The target is the C-terminal GST domain of the putative glutathione S-transferase C1183.02 from Schizosaccharomyces pombe.

Target sequence: NEVEEAEMLKWMCFINFDIVTPQNVRPWVGMFRGNIPYEEKPFKESATRAIDSLKIPNELVKDRTYLVGDRFTLADLFFGSLLRIFFNSIIDEKTRKELPHLTRYYITMFHQAKLETYFPLELPLTVT

Starting minibinder: SLEEWLEALLEEQLEADSDNIFDGIFDMMVAFEEEVAKRGLSSREERFEAMRMFARVLRRFIPAAIKKKAARQ

Modelled complex:
């Protein structure tokens, strides 16, 4: 519905424009992928800022399976895409224990991203 | 137009061979932010409307990407 649509778009904007920024996430991702030359100090500073920025989202997902309503939406696609990079690179076991709600959320999204259930969530589920 | 640019971006990503839909989404998010900034769409309202277009295009392309991937099997 329109309320959930607006909520989805607000999450997508937050993720795309407030978390994924040239100052926060993109420097360490660029170095990690080899798109810019690796330098230890800028890498660690960017990675630390990026992990710190996840503390608020960690609390926000504490009591929910999906970001919007009771179903997978494009907001989860965006956030899952971001979290995949984090969890495959700079989030170790200690950090996962410090971000337990995000870790649970990510594992759920990782499994759904590998399943064709994403297709039904976008098209047929809201009709019935 | 921004919508046409988004359509071209998503068509390019659909041609990328990936088993996980997350792999290309981050790169599209980066490209989208850069293009929105290039166009001077800096207000909260302008970014929200640009994201509305992004969501509309994504919804058209994701089902096609799933169907195309299944056909390769």
């Amino acid at each position: 519905n329109e309320v959930e649509e607006a909520e989805m778009l607000k999450w997508m904007c937050f993720i795309n424009f407030d978390i994924v920024t040239p100052q926060n996430v993109r420097p360490w991702v660029g170095m990690f992928r080899g798109n810019i030359p690796y330098e230890e100090k800028p890498f660690k500073e960017s990675a630390t800022r990026a992990i710190d920025s996840l503390k608020i989202p960690n609390e926000l997902v504490k009591d929910r399976t999906y970001l919007v309503g009771d179903r997978f939406t494009l907001a989860d696609l965006f956030f899952g895409s971001l979290l995949r990079i984090f969890f495959n690179s700079i989030i170790d076991e200690k950090t996962r224990k410090e971000l337990p709600h995000l870790t649970r959320y990510y594992i759920t999204m990782f499994h759904q991203a590998k399943l064709e259930t994403y297709f039904p969530l976008e098209l047929p589920l809201t009709v019935t | 137009s921004l919508e046409e640019w988004l359509e071209a971006l998503l068509e390019e990503q659909l041609e990328a061979d990936s088993d996980n839909i997350f792999d290309g989404i981050f790169d599209m998010m980066v490209a989208f932010e850069e293009e929105v900034a290039k166009r001077g769409l800096s207000s909260r309202e302008e970014r929200f409307e640009a994201m509305r277009m992004f969501a509309r295009v994504l919804r058209r392309f994701i089902p096609a990407a799933i169907k195309k991937k299944a056909a390769r099997q």

All structures and binding outcomes here are computer predictions, not measurements.

Step 1. The binder's Met51 rests against target Met12, Cys13, Asn16 and Phe78. What does changing methionine 51 to leucine do to affinity?

Prediction: Lowers it, so the starting design remains the current lead. Leu51 loses target Asn16, and binder Phe48 loses target Ala6. The shorter, branched side chain probably fits less well.

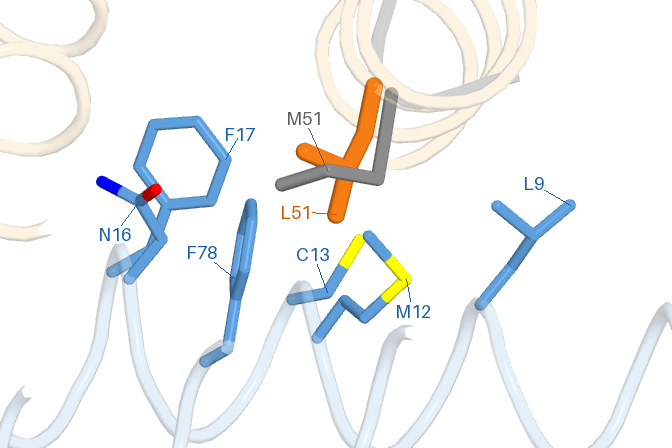
Methionine 51 to leucine, old side chain gray and new orange, with target residues including Met12, Cys13, Asn16 and Phe78 in blue. In every panel, a dashed line is a polar contact in that particular model; some don't hold up in repeat predictions, and the text doesn't count them.

Step 2. Binder Arg47 lies against target Phe17. Does changing arginine 47 to asparagine favour binding or disfavour it?

Prediction: Neither, it seems, and the substitution is set aside. Asn47 still touches Phe17, suggesting that this contact needs no positive charge.

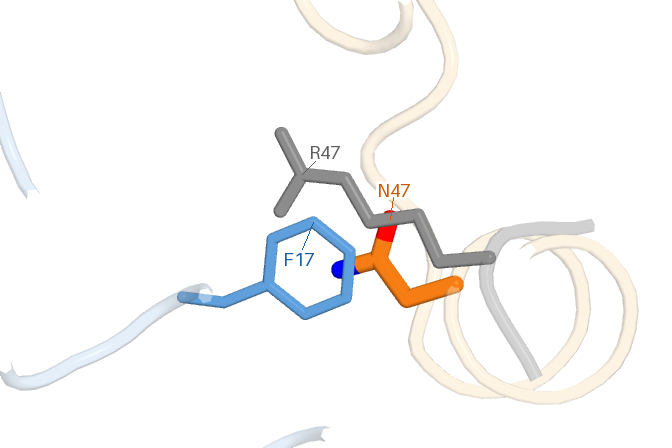
Arginine 47 to asparagine, beside target Phe17.

Step 3. Binder Val30 touches target Arg26, Phe48 and Arg52 share target Leu9, Phe48 also meets target Ala6, and Phe54 meets target Phe78. True or false: changing valine 30 to arginine, phenylalanine 48 to serine, arginine 52 to valine and phenylalanine 54 to tyrosine would improve on the current lead.

Prediction: False, the variant would bind far worse. Arg30 touches target Val29 but sits near the like-charged target Arg33. Ser48 and Val52 hardly reach the target, while Tyr54 keeps Phe78. Repulsion and lost packing may both contribute.

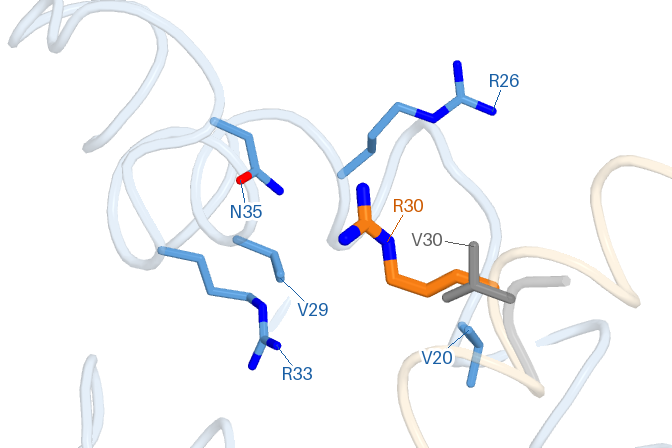
Valine 30 to arginine, near target Arg26, Val29 and Arg33.

Step 4. Binder Glu34 forms a salt bridge with target Arg26. In which direction does changing glutamate 34 to asparagine push binding?

Prediction: Nowhere; it stays put, as does the current lead. Asn34 only grazes Arg26. The bridge seems dispensable, perhaps because binder Glu33 pairs with the same arginine.

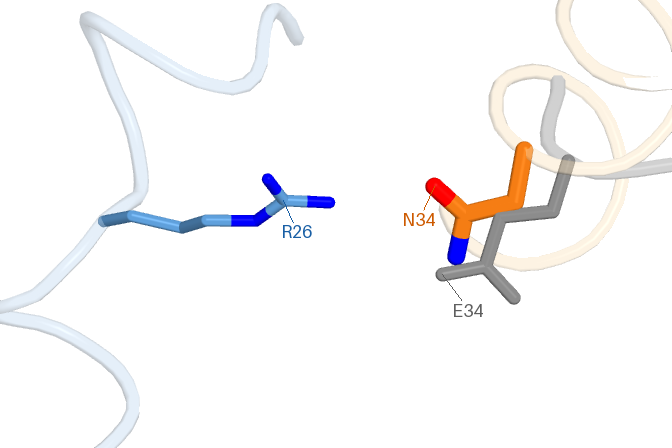
Glutamate 34 to asparagine, beside target Arg26.

Step 5. Binder Asp23 pairs with target Arg84, and Leu58 nestles against target Leu74 and Phe78. Would a variant changing aspartate 23 to glutamate and leucine 58 to valine be preferred over the current lead?

Prediction: No; neither binds better. Glu23 loses the salt bridge, while Val58 keeps both hydrophobic partners. New contacts, including binder Ala55 with target Met12, may offset the losses.

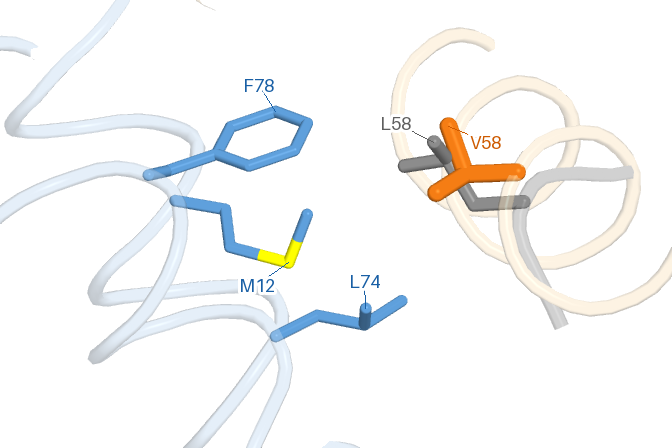
Leucine 58 to valine, with target Met12, Leu74 and Phe78.

Step 6. Binder Glu33 touches target Phe17 and bridges to target Arg26. What does changing glutamate 33 to tyrosine do to affinity?

Prediction: Raises it, and this variant becomes the current lead. Tyr33 gives up the bridge but lies across target Phe17, Thr21 and Pro22. Covering this patch with a ring is probably worth more than the charge pair.

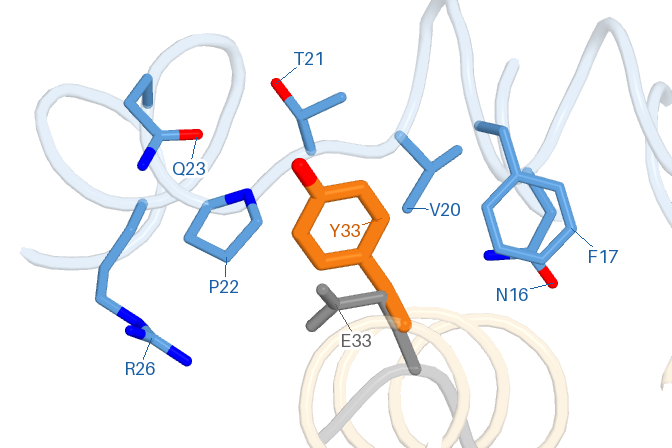
Glutamate 33 to tyrosine, with target Phe17, Thr21, Pro22 and Arg26.

Step 7. Binder Asp23 still pairs with target Arg84. Does changing aspartate 23 to glutamate on its own favour binding or disfavour it?

Prediction: Neither, apparently, so Asp23 stays. This time Glu23 keeps the salt bridge, and either acid seems to serve.

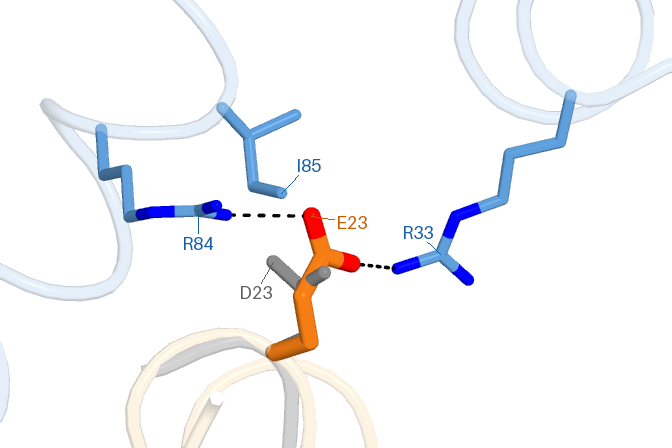
Aspartate 23 to glutamate, with target Arg33, Arg84 and Ile85.

Step 8. Binder Asp23 bridges to target Arg84, Phe32 and Arg47 touch target Phe17, and Phe48 meets target Ala6 and Leu9. True or false: changing aspartate 23 to arginine, phenylalanine 32 to tyrosine, arginine 47 to phenylalanine and phenylalanine 48 to alanine would beat the current lead.

Prediction: False, the variant would fall far short. The binder sits differently, with Phe47 against target Met12, Cys13, Asn16, Phe17 and Phe78. Arg23 and Tyr32 find no lasting partner, and Ala48 makes only glancing contact. These losses may outweigh the new packing, but no single substitution can be blamed.

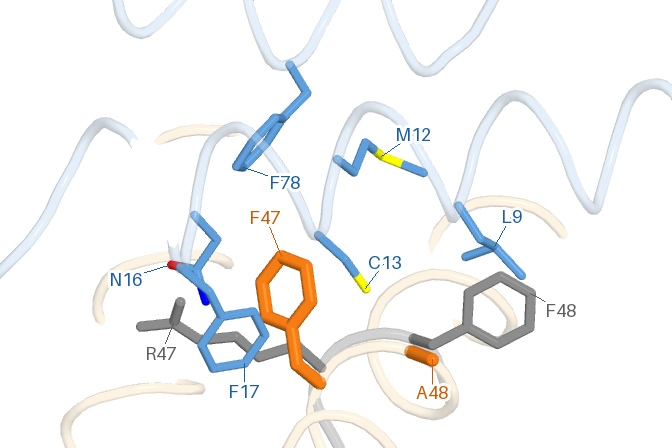
Arginine 47 to phenylalanine and phenylalanine 48 to alanine near target Leu9, Cys13 and Phe17, with the old binder laid onto the new pose.

Step 9. Binder Phe22 touches target Leu77, Ser81 and Arg84, and Ile66 touches target Phe119. In which direction does changing phenylalanine 22 to proline and isoleucine 66 to valine push binding?

Prediction: Upward, and both are carried forward. Binder Pro22 meets target Ser81, Arg84, Tyr118 and Phe119. Binder Val66 and Ile21 also reach Tyr118, and Asp23 adds a bridge to target Arg33. Proline often suits the start of a helix, as here, and the smaller side chains may let the surfaces settle together, though their effects cannot be separated.

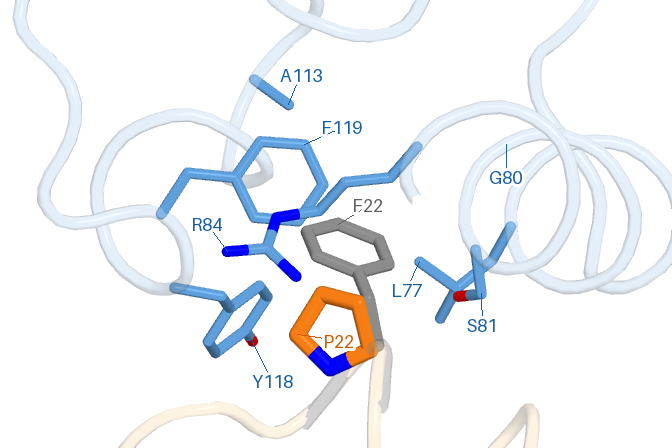
Phenylalanine 22 to proline, with target Ser81, Arg84, Tyr118 and Phe119.

Step 10. Binder Asp23 bridges to target Arg33 and Arg84. On the binder's third helix, Phe48 covers target Ala6, Leu9 and Lys10, Met51 meets target Met12, Cys13, Asn16 and Phe78, and Ala55 touches target Met12. Would a variant changing aspartate 23 to tyrosine, phenylalanine 48 to arginine, methionine 51 to phenylalanine and alanine 55 to isoleucine be preferred?

Prediction: No, the current lead binds far better. The variant cannot be placed reliably on the target, so its contacts offer no explanation. Crowding and lost salt bridges are only guesses.

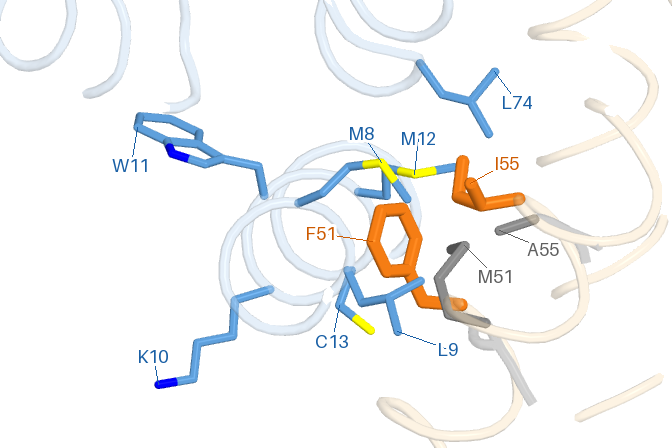
Methionine 51 to phenylalanine and alanine 55 to isoleucine, laid onto the earlier design's pose near target Leu9, Met12 and Cys13.

Step 11. Binder Asp17, in a loop, has no lasting target contact, while Glu34 pairs with target Arg26. What does changing aspartate 17 to glycine and glutamate 34 to aspartate do to affinity?

Prediction: Nothing meaningful, and neither is kept. Gly17 also has no steady partner and Asp34 preserves the bridge, which likely explains the tie.

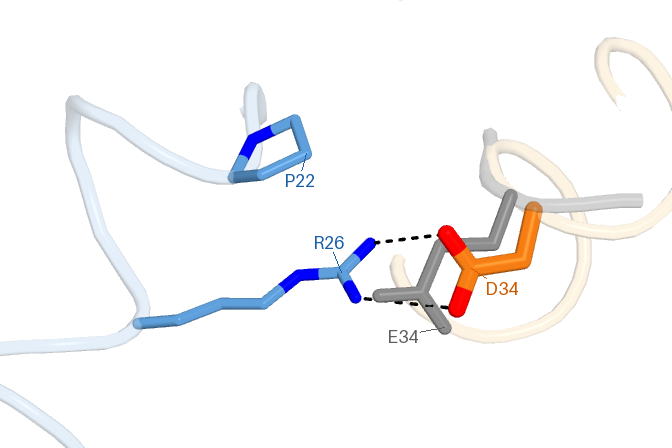
Glutamate 34 to aspartate, with target Pro22 and Arg26.

Step 12. Binder Phe26 sits among target Val25, Val29, Leu82 and Ile85. Binder Val36 touches target Phe17, Phe54 touches target Phe78, and Arg44 has no steady partner. Does changing phenylalanine 26 to arginine, valine 36 to alanine, arginine 44 to lysine and phenylalanine 54 to isoleucine favour binding or disfavour it?

Prediction: Strongly disfavours it. Arg26 keeps only Ile85 of those four partners and approaches the positive target Arg33. Ala36 and Ile54 lose their packing, and Lys44 stays free. A charge in the hydrophobic pocket is one plausible cause among several.

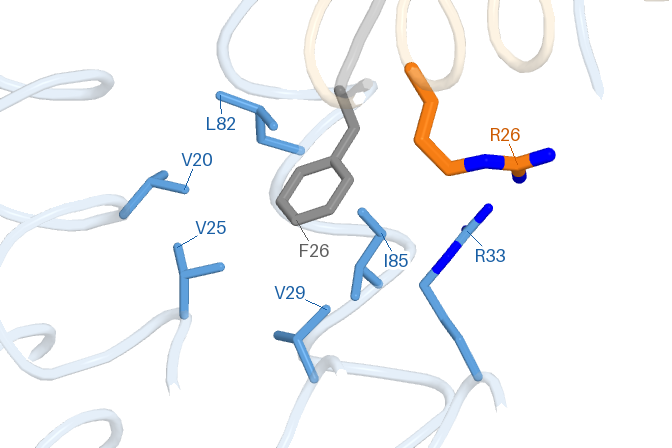
Phenylalanine 26 to arginine, with target Val25, Val29, Arg33, Leu82 and Ile85.

Step 13. Binder Val30 only brushes target Val20, Val25 and Arg26. True or false: the valine 30 to leucine variant would outperform the current lead.

Prediction: False, the two would tie, so valine stays. The longer Leu30 rests on target Val20 and Val25, but that contact apparently adds little.

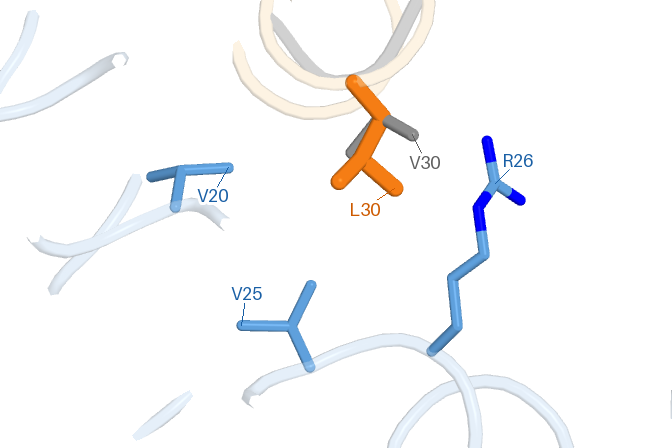
Valine 30 to leucine, with target Val20, Val25 and Arg26.

Step 14. Binder Met29 touches target Asn16, Val20, Phe78 and Leu82, with a backbone hydrogen bond to Asn16. Binder Val30 skims the target, Arg47 meets target Phe17, and Glu15 has no steady partner. In which direction does changing glutamate 15 to alanine, methionine 29 to serine, valine 30 to leucine and arginine 47 to lysine push binding?

Prediction: Upward, and all four enter the current lead. Ser29 keeps the backbone bond and gains another hydrogen bond to target Asn16, which binder Phe32 and Tyr33 now touch too. Leu30 meets target Pro22, Val25 and Arg26, Lys47 keeps Phe17, and Ala15 stays free. A small polar residue may let the helix close around Asn16, but serine is never tested alone.

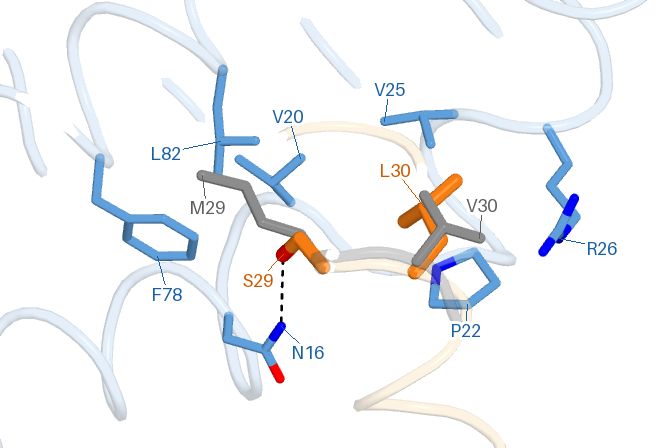
Methionine 29 to serine and valine 30 to leucine, with target Asn16, Pro22, Val25 and Phe78.

Step 15. Binder Phe26 still fills the pocket of target Val25, Val29, Leu82 and Ile85. Would the phenylalanine 26 to alanine variant be preferred?

Prediction: No, the current lead binds better. Ala26 scarcely reaches Leu82, and binder Leu30 loses target Val25. A methyl group probably leaves the pocket underfilled.

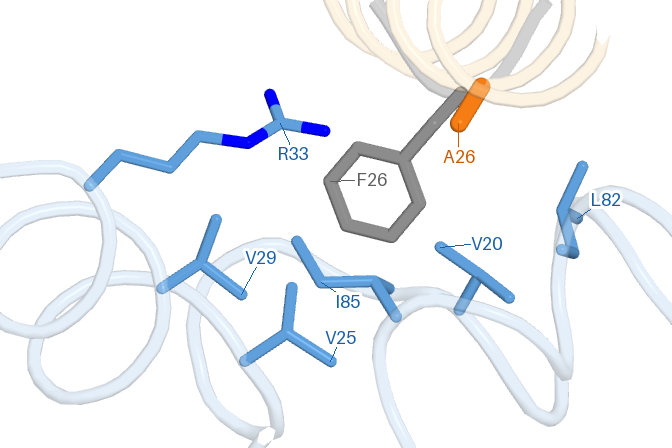
Phenylalanine 26 to alanine, with target Val25, Val29, Leu82 and Ile85.

Step 16. Binder Leu58 lies against target Leu74 and Phe78. What does changing leucine 58 to lysine do to affinity?

Prediction: Lowers it sharply. Lys58 touches target Met12 and Phe78 but loses Leu74, and binder Ser29 loses its added hydrogen bond. Since valine is tolerated here in step 5, the likely cost is placing a charge on a hydrophobic surface.

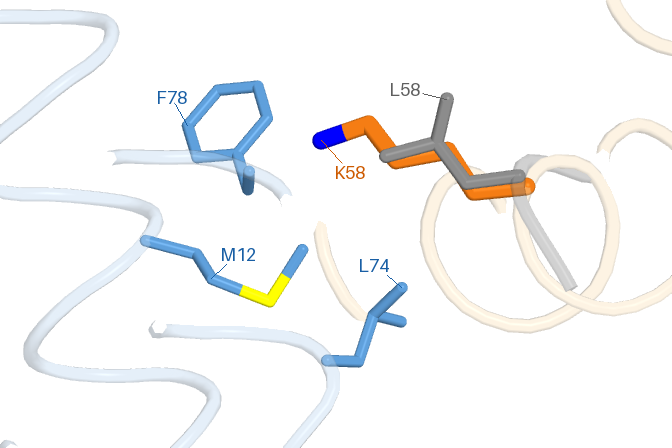
Leucine 58 to lysine, with target Met12, Leu74 and Phe78.

The best design overall comes from step 14 and is predicted to bind far better than the start, with a confidently modelled interface. It carries Ala15, Pro22, Ser29, Leu30, Tyr33, Lys47 and Val66.

Final sequence: SLEEWLEALLEEQLAADSDNIPDGIFDMSLAFYEEVAKRGLSSREEKFEAMRMFARVLRRFIPAAVKKKAARQ

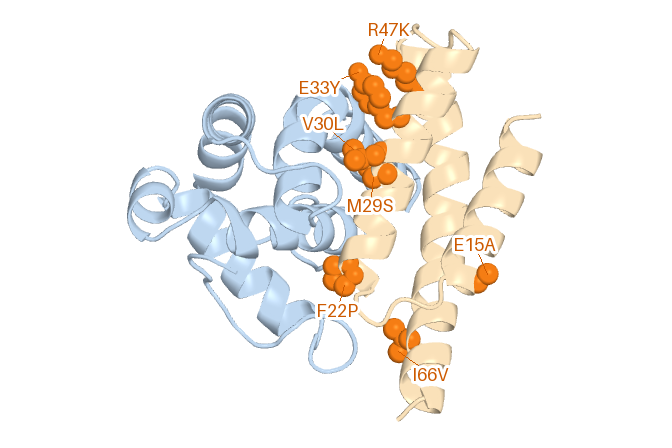
The final complex, target pale blue and binder pale orange, with side chains that differ from the start as orange spheres.

What does this target want from a binder?

The predictions favour a largely hydrophobic face on the binder's second and third helices. Single substitutions support phenylalanine at 26 in the pocket by target Leu82, tyrosine at 33 over target Phe17 and Pro22, methionine at 51 reaching target Asn16, and a nonpolar side chain at 58 against target Leu74 and Phe78. Binder Pro22 and Val66 near target Tyr118, and Ser29 bonded to target Asn16, are favoured only as parts of combinations.

Acids at binder positions 23, 27 and 34 complement the target's arginines, although either acid serves at 23 and 34, and the bridge at 34 appears optional in the starting design. The predictions argue against alanine at 26, leucine at 51 and lysine at 58. Less certainly, because other substitutions come with them, they also disfavour arginine at 23, 26 or 30 and removal of the ring at 48.